Researcher: The target is a TIGR04282 family arsenosugar biosynthesis glycosyltransferase from Cognataquiflexum, possibly one domain of it: MRNENALIVFQKNAVLGKVKSRLAATIGEKKALEIYQSLLLHTYRQIEKLENVDISIFYSDFIEENSFGQFKPDFEEVQLGVDLGERMSNAFLSLFQKGYKRIIIIGTDCPEIRTADIKDAFQALEKKEVCIGPALDGGYYLLGMCQFYGALFQNIPWSSSEVSKRTLEILNRDQISYELMKTLRDIDTEEDLIAIFPK

The starting nanobody is: DVQLVESGGGLVQPGGSLRLSCAASGDLSSFDYLGWYRQAPGKQRELVATILLLNVALYADSVKGRFTISRDNAKNTVYLQMNSLRPEDTAVYYCNARKFDDDDDDKIYWGQGTLVTVSS

In silico complex, binder last:
Amino acid sequence: MRNENALIVFQKNAVLGKVKSRLAATIGEKKALEIYQSLLLHTYRQIEKLENVDISIFYSDFIEENSFGQFKPDFEEVQLGVDLGERMSNAFLSLFQKGYKRIIIIGTDCPEIRTADIKDAFQALEKKEVCIGPALDGGYYLLGMCQFYGALFQNIPWSSSEVSKRTLEILNRDQISYELMKTLRDIDTEEDLIAIFPK
Amino acid sequence: DVQLVESGGGLVQPGGSLRLSCAASGDLSSFDYLGWYRQAPGKQRELVATILLLNVALYADSVKGRFTISRDNAKNTVYLQMNSLRPEDTAVYYCNARKFDDDDDDKIYWGQGTLVTVSS
């Protein structure tokens, strides 16, 4: 029997030269790949602790064999679509069509994400139609919905600092209730990486 | 609570080597970040080296190629191998660990420090 809650994890295939291009520009492709894999393992360690949630890994290009630890998702898929918005839209729509009632998507770039943050987001969806975990760079590390809202993926300037703001504008325009989760940092640059260590 | 205890500091001549150890009282494999910091007299504490999941190591520019961070989870110990030491490496060296707790509390642990003096 399928759970009511589903978690989508969007990840890139861990291929040398194909991940963390901004970070790679300052520290090299090999180190950037190593850091990406470390971030990925962090994400897996947090989501493996979730209970009563079906977990689907959506790879950017192809399904990989298990490469990290003892984590095992419930499903593995490949992202479908021409851009990030279409890929996310198709993933949400696919899982809503399977009958899930609350669906959250996360990336794998957030070293500060915790199991409790994801649990809190699912709790928010019991009272609100959408939840958003804003990233410091103006994107989001988490988006959740209790029903499909395709407009959230249209006319968004992906790869810009305006993504979260534009998403909120659409929610307000369409009078869709939402909750903002806490703001966390995604790792994109060397500066981001340095910022996560205590002083 | 976890306690971190550094050892291995001392007086060494320029060009010499030291190996610092940091023994943890708890399960070292449960930490997300392990690292070494240092603080010279009158200066701010600075990151020297850190080790992430999958043993991914990062170093301050001033120590790249000379220092190596490593971990031994079976011994609950973090190491800093310091080679080609210079007078500017003189500082109190601190072990640090960070764990993201399931209860929404970040746990950041510091040792009490071990003094390294590089002098002729």

Modeller: All structures and outcomes here come from computer predictions rather than laboratory measurements.

Researcher: Numbering each chain sequentially, is binding preserved, improved or reduced with methionine in place of the binder's Tyr33 in CDR1, plus glutamate in place of Phe100 and tryptophan in place of Asp102 in CDR3?

Modeller: Predicted binding is greatly reduced. Originally, Tyr33 rests against the target's Ile196 and Phe197, Phe100 meets its His42, Glu112 and Arg114, and Asp102 only grazes the surface. The variant cannot be placed reliably, and the blame cannot be divided among the three changes.

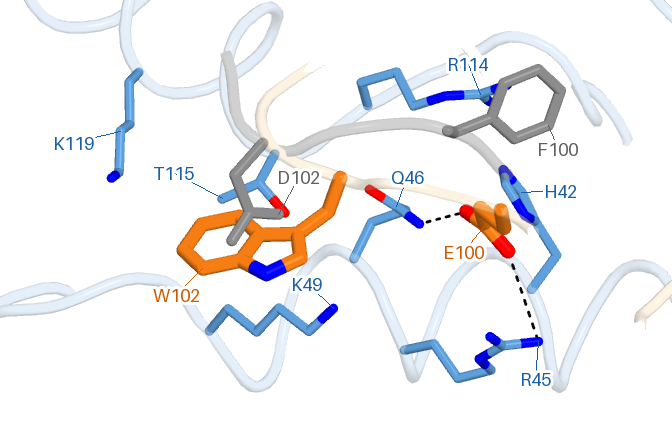
Glutamate in place of Phe100 and tryptophan in place of Asp102, old side chains gray and new orange, with target residues including His42, Lys49 and Arg114 in blue. Here and below, any dashes link polar atoms that lie close in one sampled model; a bond that most other predictions lack is treated as absent in the text.

Researcher: How would alanine in place of Leu54, in CDR2, change the starting design's engagement with the target?

Modeller: It sharply weakens predicted engagement. Leucine nestles against the target's Gln37, Leu41 and Phe68, while the alanine variant has no dependable bound arrangement. A methyl group is probably too short to cover this largely hydrophobic patch.

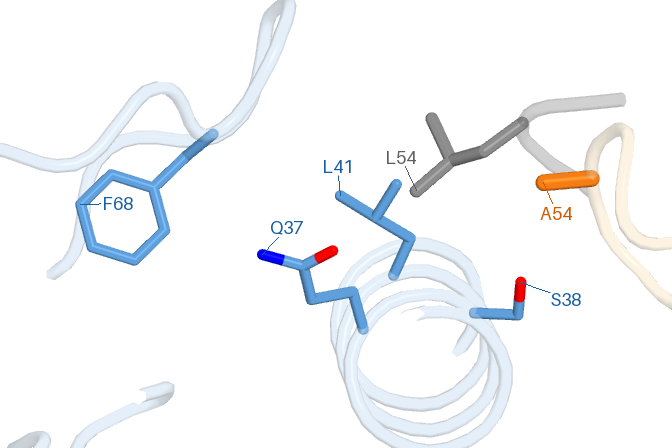
Alanine in place of Leu54, beside target Gln37, Leu41 and Phe68.

Researcher: Is alanine in place of Phe100, on its own, likely to make the binder stickier?

Modeller: Yes, it is predicted to be stickier, and this design becomes the current lead. Alanine keeps the contact with target Arg114 but gives up His42 and Glu112, while binder Asp32 gains a salt bridge to that arginine. Removing the ring may let the loops settle more comfortably against this polar surface.

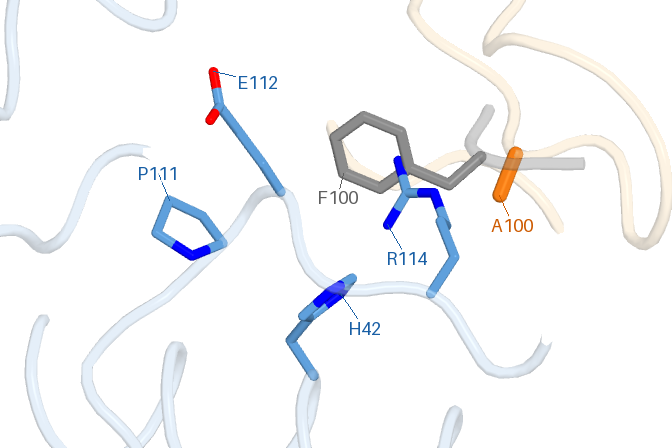
Alanine in place of Phe100, with target His42, Glu112 and Arg114.

Researcher: Would alanine in place of Asp102 disrupt the current lead's binding?

Modeller: Yes, modelled binding is badly disrupted. Aspartate's salt bridge to target Lys49 gives way to contact with Thr115 and a backbone hydrogen bond to Ala116. Binder Asp32 also loses its bridge to target Arg114. With gains and losses mixed, the contacts do not single out a cause.

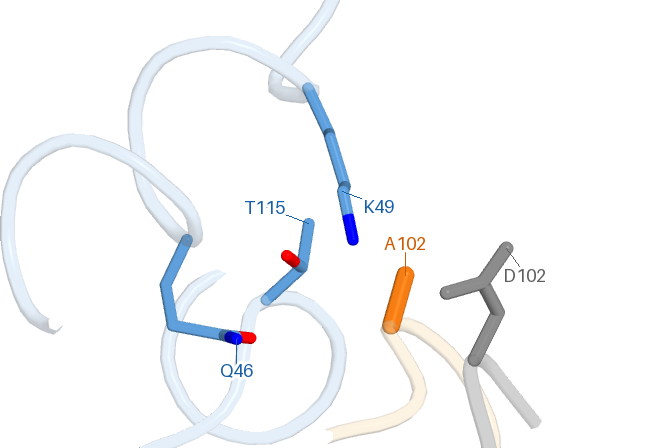
Alanine in place of Asp102, near target Gln46, Lys49 and Thr115.

Researcher: Suppose I claim that alanine in place of Val56, in CDR2, makes a better binder. Do you agree?

Modeller: I disagree; it is predicted to bind far worse. Both side chains touch the target's helix at Glu34 and Ile35, but binder Ala57 loses its backbone hydrogen bond to target Lys31, and binder Asp106 its salt bridge to target Arg114. Valine's branched, nonpolar shape may help seat the wider interface.

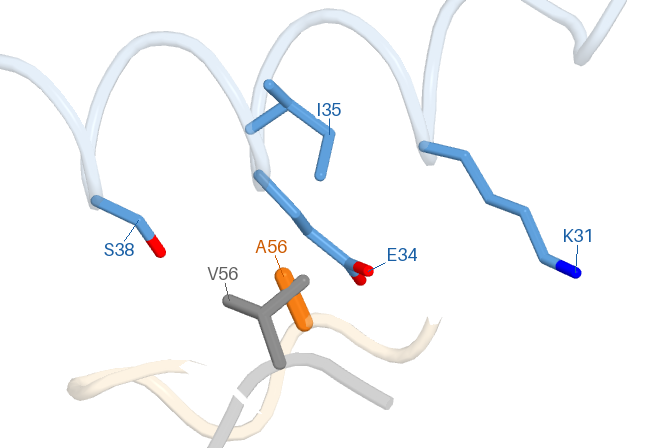
Alanine in place of Val56, with target Lys31, Glu34 and Ile35.

Researcher: With Ala100 now present, would a design with alanine in place of Leu54 be preferred over the current lead?

Modeller: No, the current lead is expected to bind far better. Its leucine still lies against target Gln37, Leu41 and Phe68, and shortening it again leaves no trustworthy placement. That hydrophobic contact seems necessary in both backgrounds.

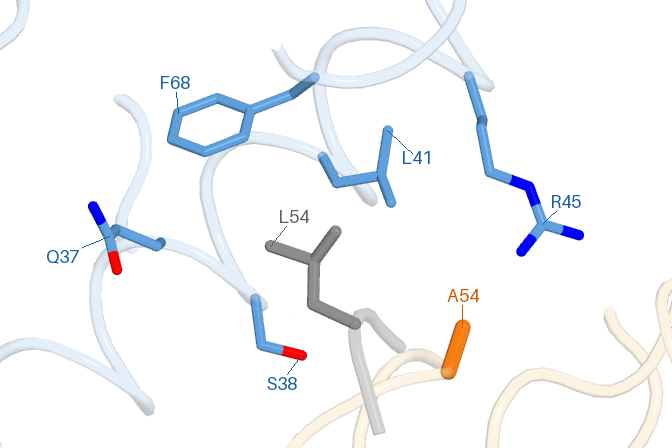
Alanine in place of Leu54, overlaid on the earlier design's pose near target Gln37, Leu41 and Phe68.

Researcher: Is binding preserved, improved or reduced with glutamate in place of Asp102?

Modeller: It is preserved in the prediction, so the current lead stays. The longer acid gives up the salt bridge to target Lys49 and merely brushes Ala116. That bridge therefore looks dispensable, and its loss alone is unlikely to explain the alanine result.

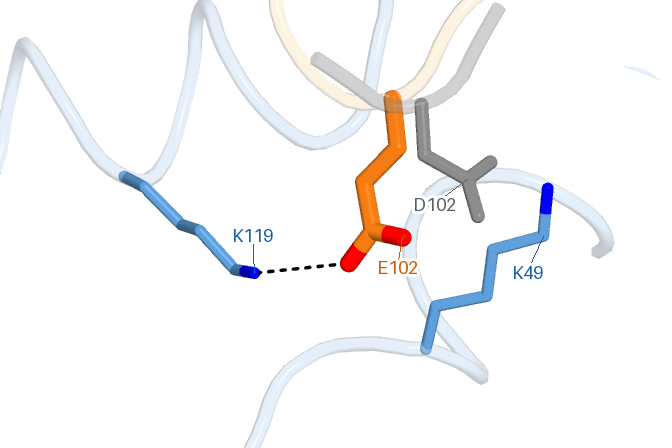
Glutamate in place of Asp102, with target Lys49 and Lys119.

Researcher: How would engagement respond to asparagine in place of Val56 and glutamine in place of Ala57 in CDR2, with phenylalanine in place of Arg98 in CDR3?

Modeller: Computed engagement weakens greatly. In the current lead, Val56 touches target Glu34 and Ile35, Ala57 bonds through its backbone to target Lys31, and Arg98 hydrogen-bonds to the backbone of target Pro111. The variant yields no reliable complex, so I cannot say which change is responsible.

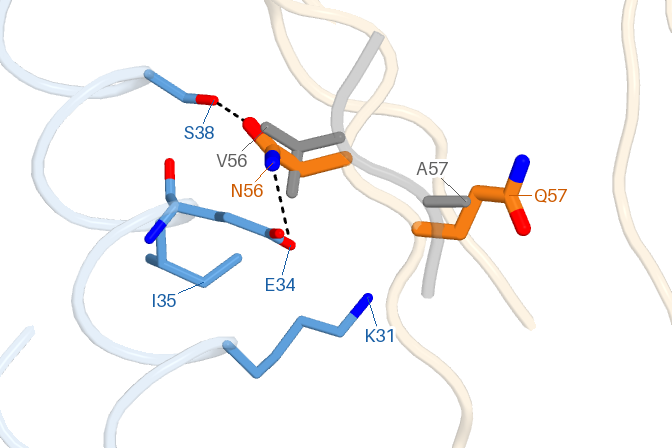
Asparagine in place of Val56 and glutamine in place of Ala57, near target Lys31, Glu34 and Ile35.

Researcher: Is phenylalanine in place of Arg98, alone, likely to make the binder stickier?

Modeller: Yes, much stickier by prediction, and it joins Ala100 in the current lead. Arginine bonds to target Pro111 but sits near the positive charge of Arg114, whereas phenylalanine lies against target Pro198. Binder Asp32 also switches its salt bridge from the target's Arg114 to its Arg45. Relieving repulsion and pairing an aromatic ring with proline plausibly both help. This suggests the previous design's trouble involves its CDR2 changes.

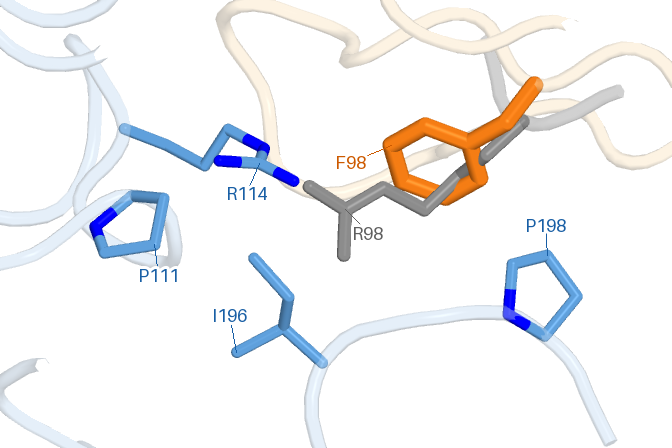
Phenylalanine in place of Arg98, among target Pro111, Arg114, Ile196 and Pro198.

Researcher: Would glutamate in place of Asp103, in CDR3, disrupt binding?

Modeller: No, predicted binding looks undisturbed. Aspartate just skims target Ala116, while glutamate reaches Lys119 to form a salt bridge. The pair brings no clear benefit, perhaps because water competes for both charges, and the change is not kept.

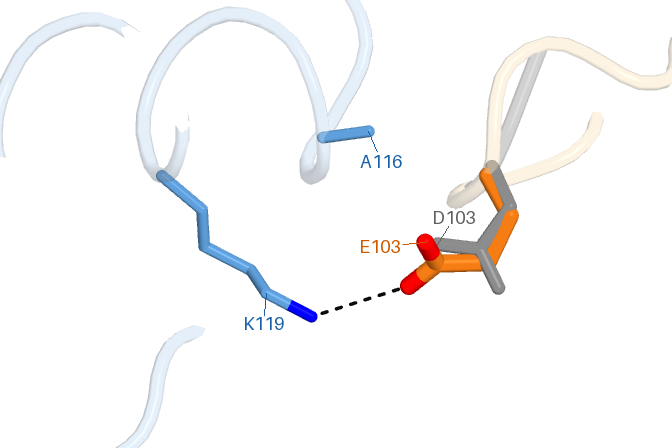
Glutamate in place of Asp103, with target Ala116 and Lys119.

Researcher: Take the claim that binding improves with tryptophan in place of Leu58 in CDR2, plus glycine in place of Asp101 and alanine in place of Asp102 in CDR3. Agree or disagree?

Modeller: Agree, it is modelled to bind better, and all three changes enter the current lead. Leucine touches target Lys31, Ile35, Leu193 and Phe197; tryptophan instead leans on Ile194 and hydrogen-bonds to Glu190, as its ring NH allows. Gly101 keeps a backbone bond to target Arg114 and adds one to Gln46, possibly through greater flexibility. Ala102 retains the backbone bonds to target Thr115 and Ala116. No single change can take the credit, but alanine at 102, harmful earlier, is accommodated in this setting.

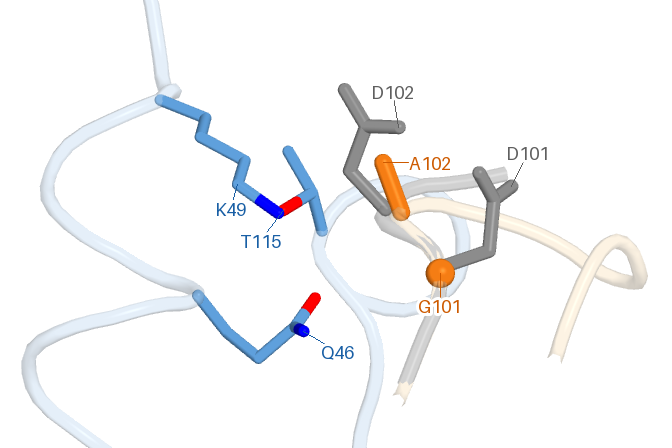
Glycine in place of Asp101 and alanine in place of Asp102, near target Gln46, Lys49 and Thr115.

Researcher: Would a design be preferred with glutamate in place of Asp32, tyrosine in place of Leu52 and aspartate in place of Asn96, one change in each CDR?

Modeller: No, the current lead is predicted to bind far better. Its Asp32 hydrogen-bonds to target His42 and pairs with target Arg45, Leu52 fits against target Ile35 and Phe197, and Asn96 touches target Pro198. The variant finds no convincing position. Tyrosine might crowd leucine's site, though the effects cannot be separated.

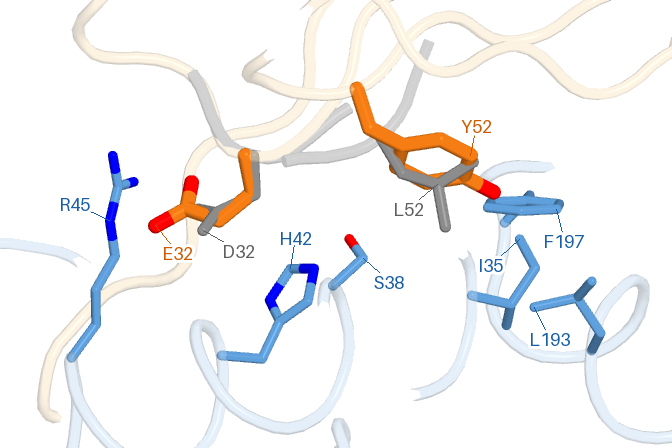
Tyrosine in place of Leu52 and glutamate in place of Asp32, overlaid on the earlier pose near target Ile35, His42, Arg45 and Phe197.

Researcher: Does phenylalanine in place of Asp106, in CDR3, preserve, improve or reduce binding?

Modeller: It reduces predicted binding. Aspartate forms a salt bridge with target Arg114, whereas the ring finds no lasting partner. Binder Asp32 turns toward Arg114, losing its bridge to target Arg45 and its packing against His42. An acid at 106 may satisfy one arginine and leave Asp32 free for the other.

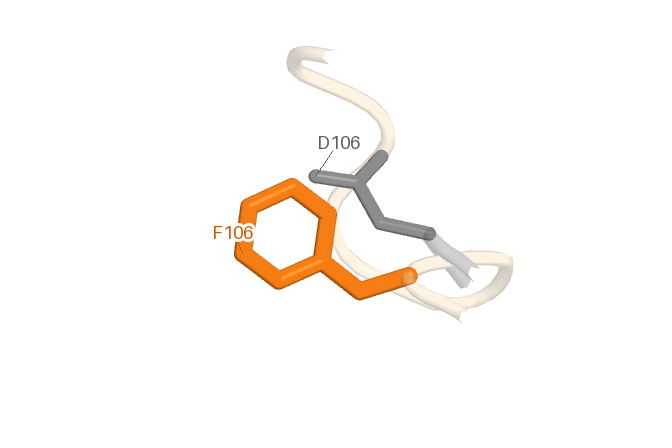
Phenylalanine in place of Asp106, with the old binder overlaid on the new pose and no target residue close enough to draw.

Researcher: How would engagement change with glutamate in place of Phe31 and tryptophan in place of Asp32 in CDR1, plus glutamine in place of Val56?

Modeller: It is expected to weaken greatly. Glu31 rests against target Arg45, which phenylalanine only grazes, but Trp32 holds no stable contact, forfeiting aspartate's bonds to target His42 and Arg45. Gln56 still meets target Glu34 and Ile35. Losing the Asp32 bonds is a plausible cost, although that change is not isolated.

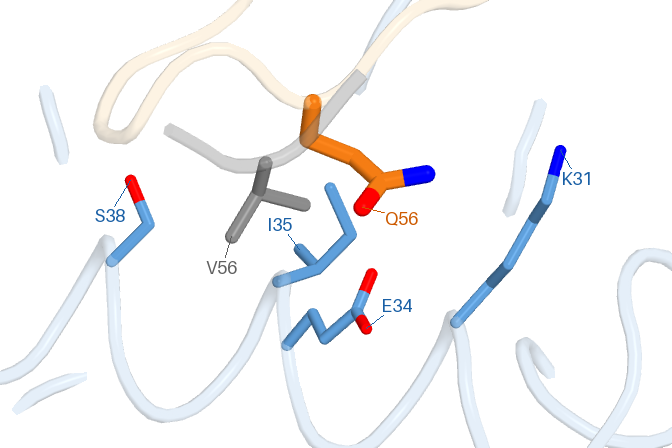
Glutamine in place of Val56, beside target Lys31, Glu34, Ile35 and Ser38.

Researcher: Is serine in place of each of Tyr33, Leu52 and Val56 likely to make the binder stickier?

Modeller: No, it is predicted to be far less sticky. Together, the original side chains cover target Glu34, Ile35, His42, Ile196 and Phe197, and the variant's placement is uncertain. Small, polar serines probably cannot cover the hydrophobic parts of that surface.

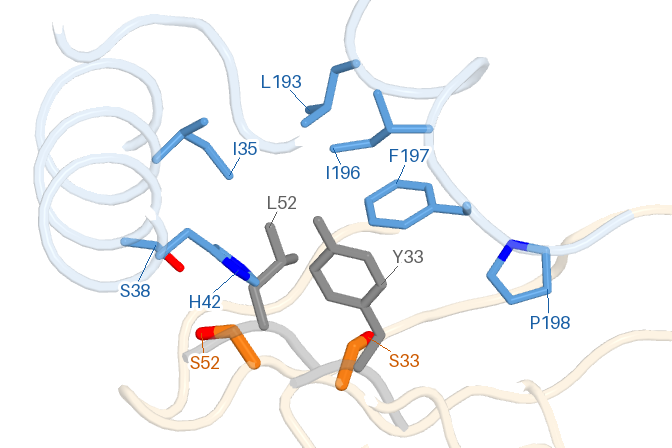
Serine in place of Tyr33 and Leu52, overlaid on the earlier pose near target Ile35, His42, Ile196 and Phe197.

Researcher: Which design is best overall?

Modeller: The one carrying Trp58, Phe98, Ala100, Gly101 and Ala102. It has a confidently modelled interface and is predicted to bind far better than the start: DVQLVESGGGLVQPGGSLRLSCAASGDLSSFDYLGWYRQAPGKQRELVATILLLNVAWYADSVKGRFTISRDNAKNTVYLQMNSLRPEDTAVYYCNAFKAGADDDDKIYWGQGTLVTVSS

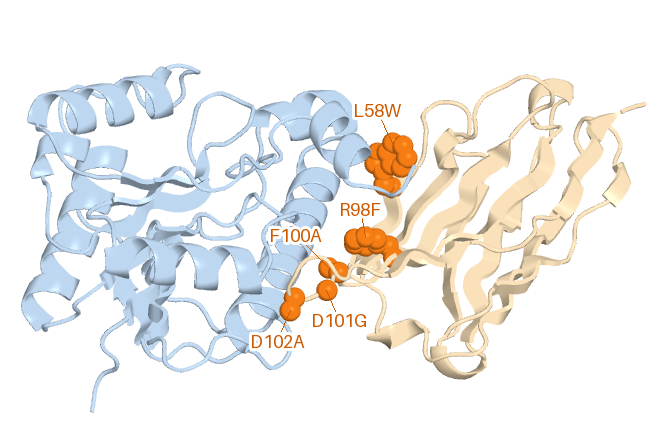
The whole final complex, target pale blue and binder pale orange, with side chains that differ from the start as orange spheres.

Researcher: What does this target want from a binder?

Modeller: The predictions favor nonpolar CDR2 side chains against the target's helical face, most clearly Leu54 and Val56. Binder Tyr33 and Leu52 cover target Phe197, though their support comes only from combined changes. In CDR3, the predictions prefer an aromatic ring at 98 against target Pro198 and a small residue at 100. Acids at 32 and 106 suit target Arg45 and Arg114, while Trp58, Gly101 and Ala102 are favored as a group.

They argue against trimming 54 or 56 to alanine, keeping a positive charge at 98 near target Arg114, or trading the acid at 106 for a ring. Lengthening the acids at 102 or 103 offers no predicted gain, even when a new salt bridge appears.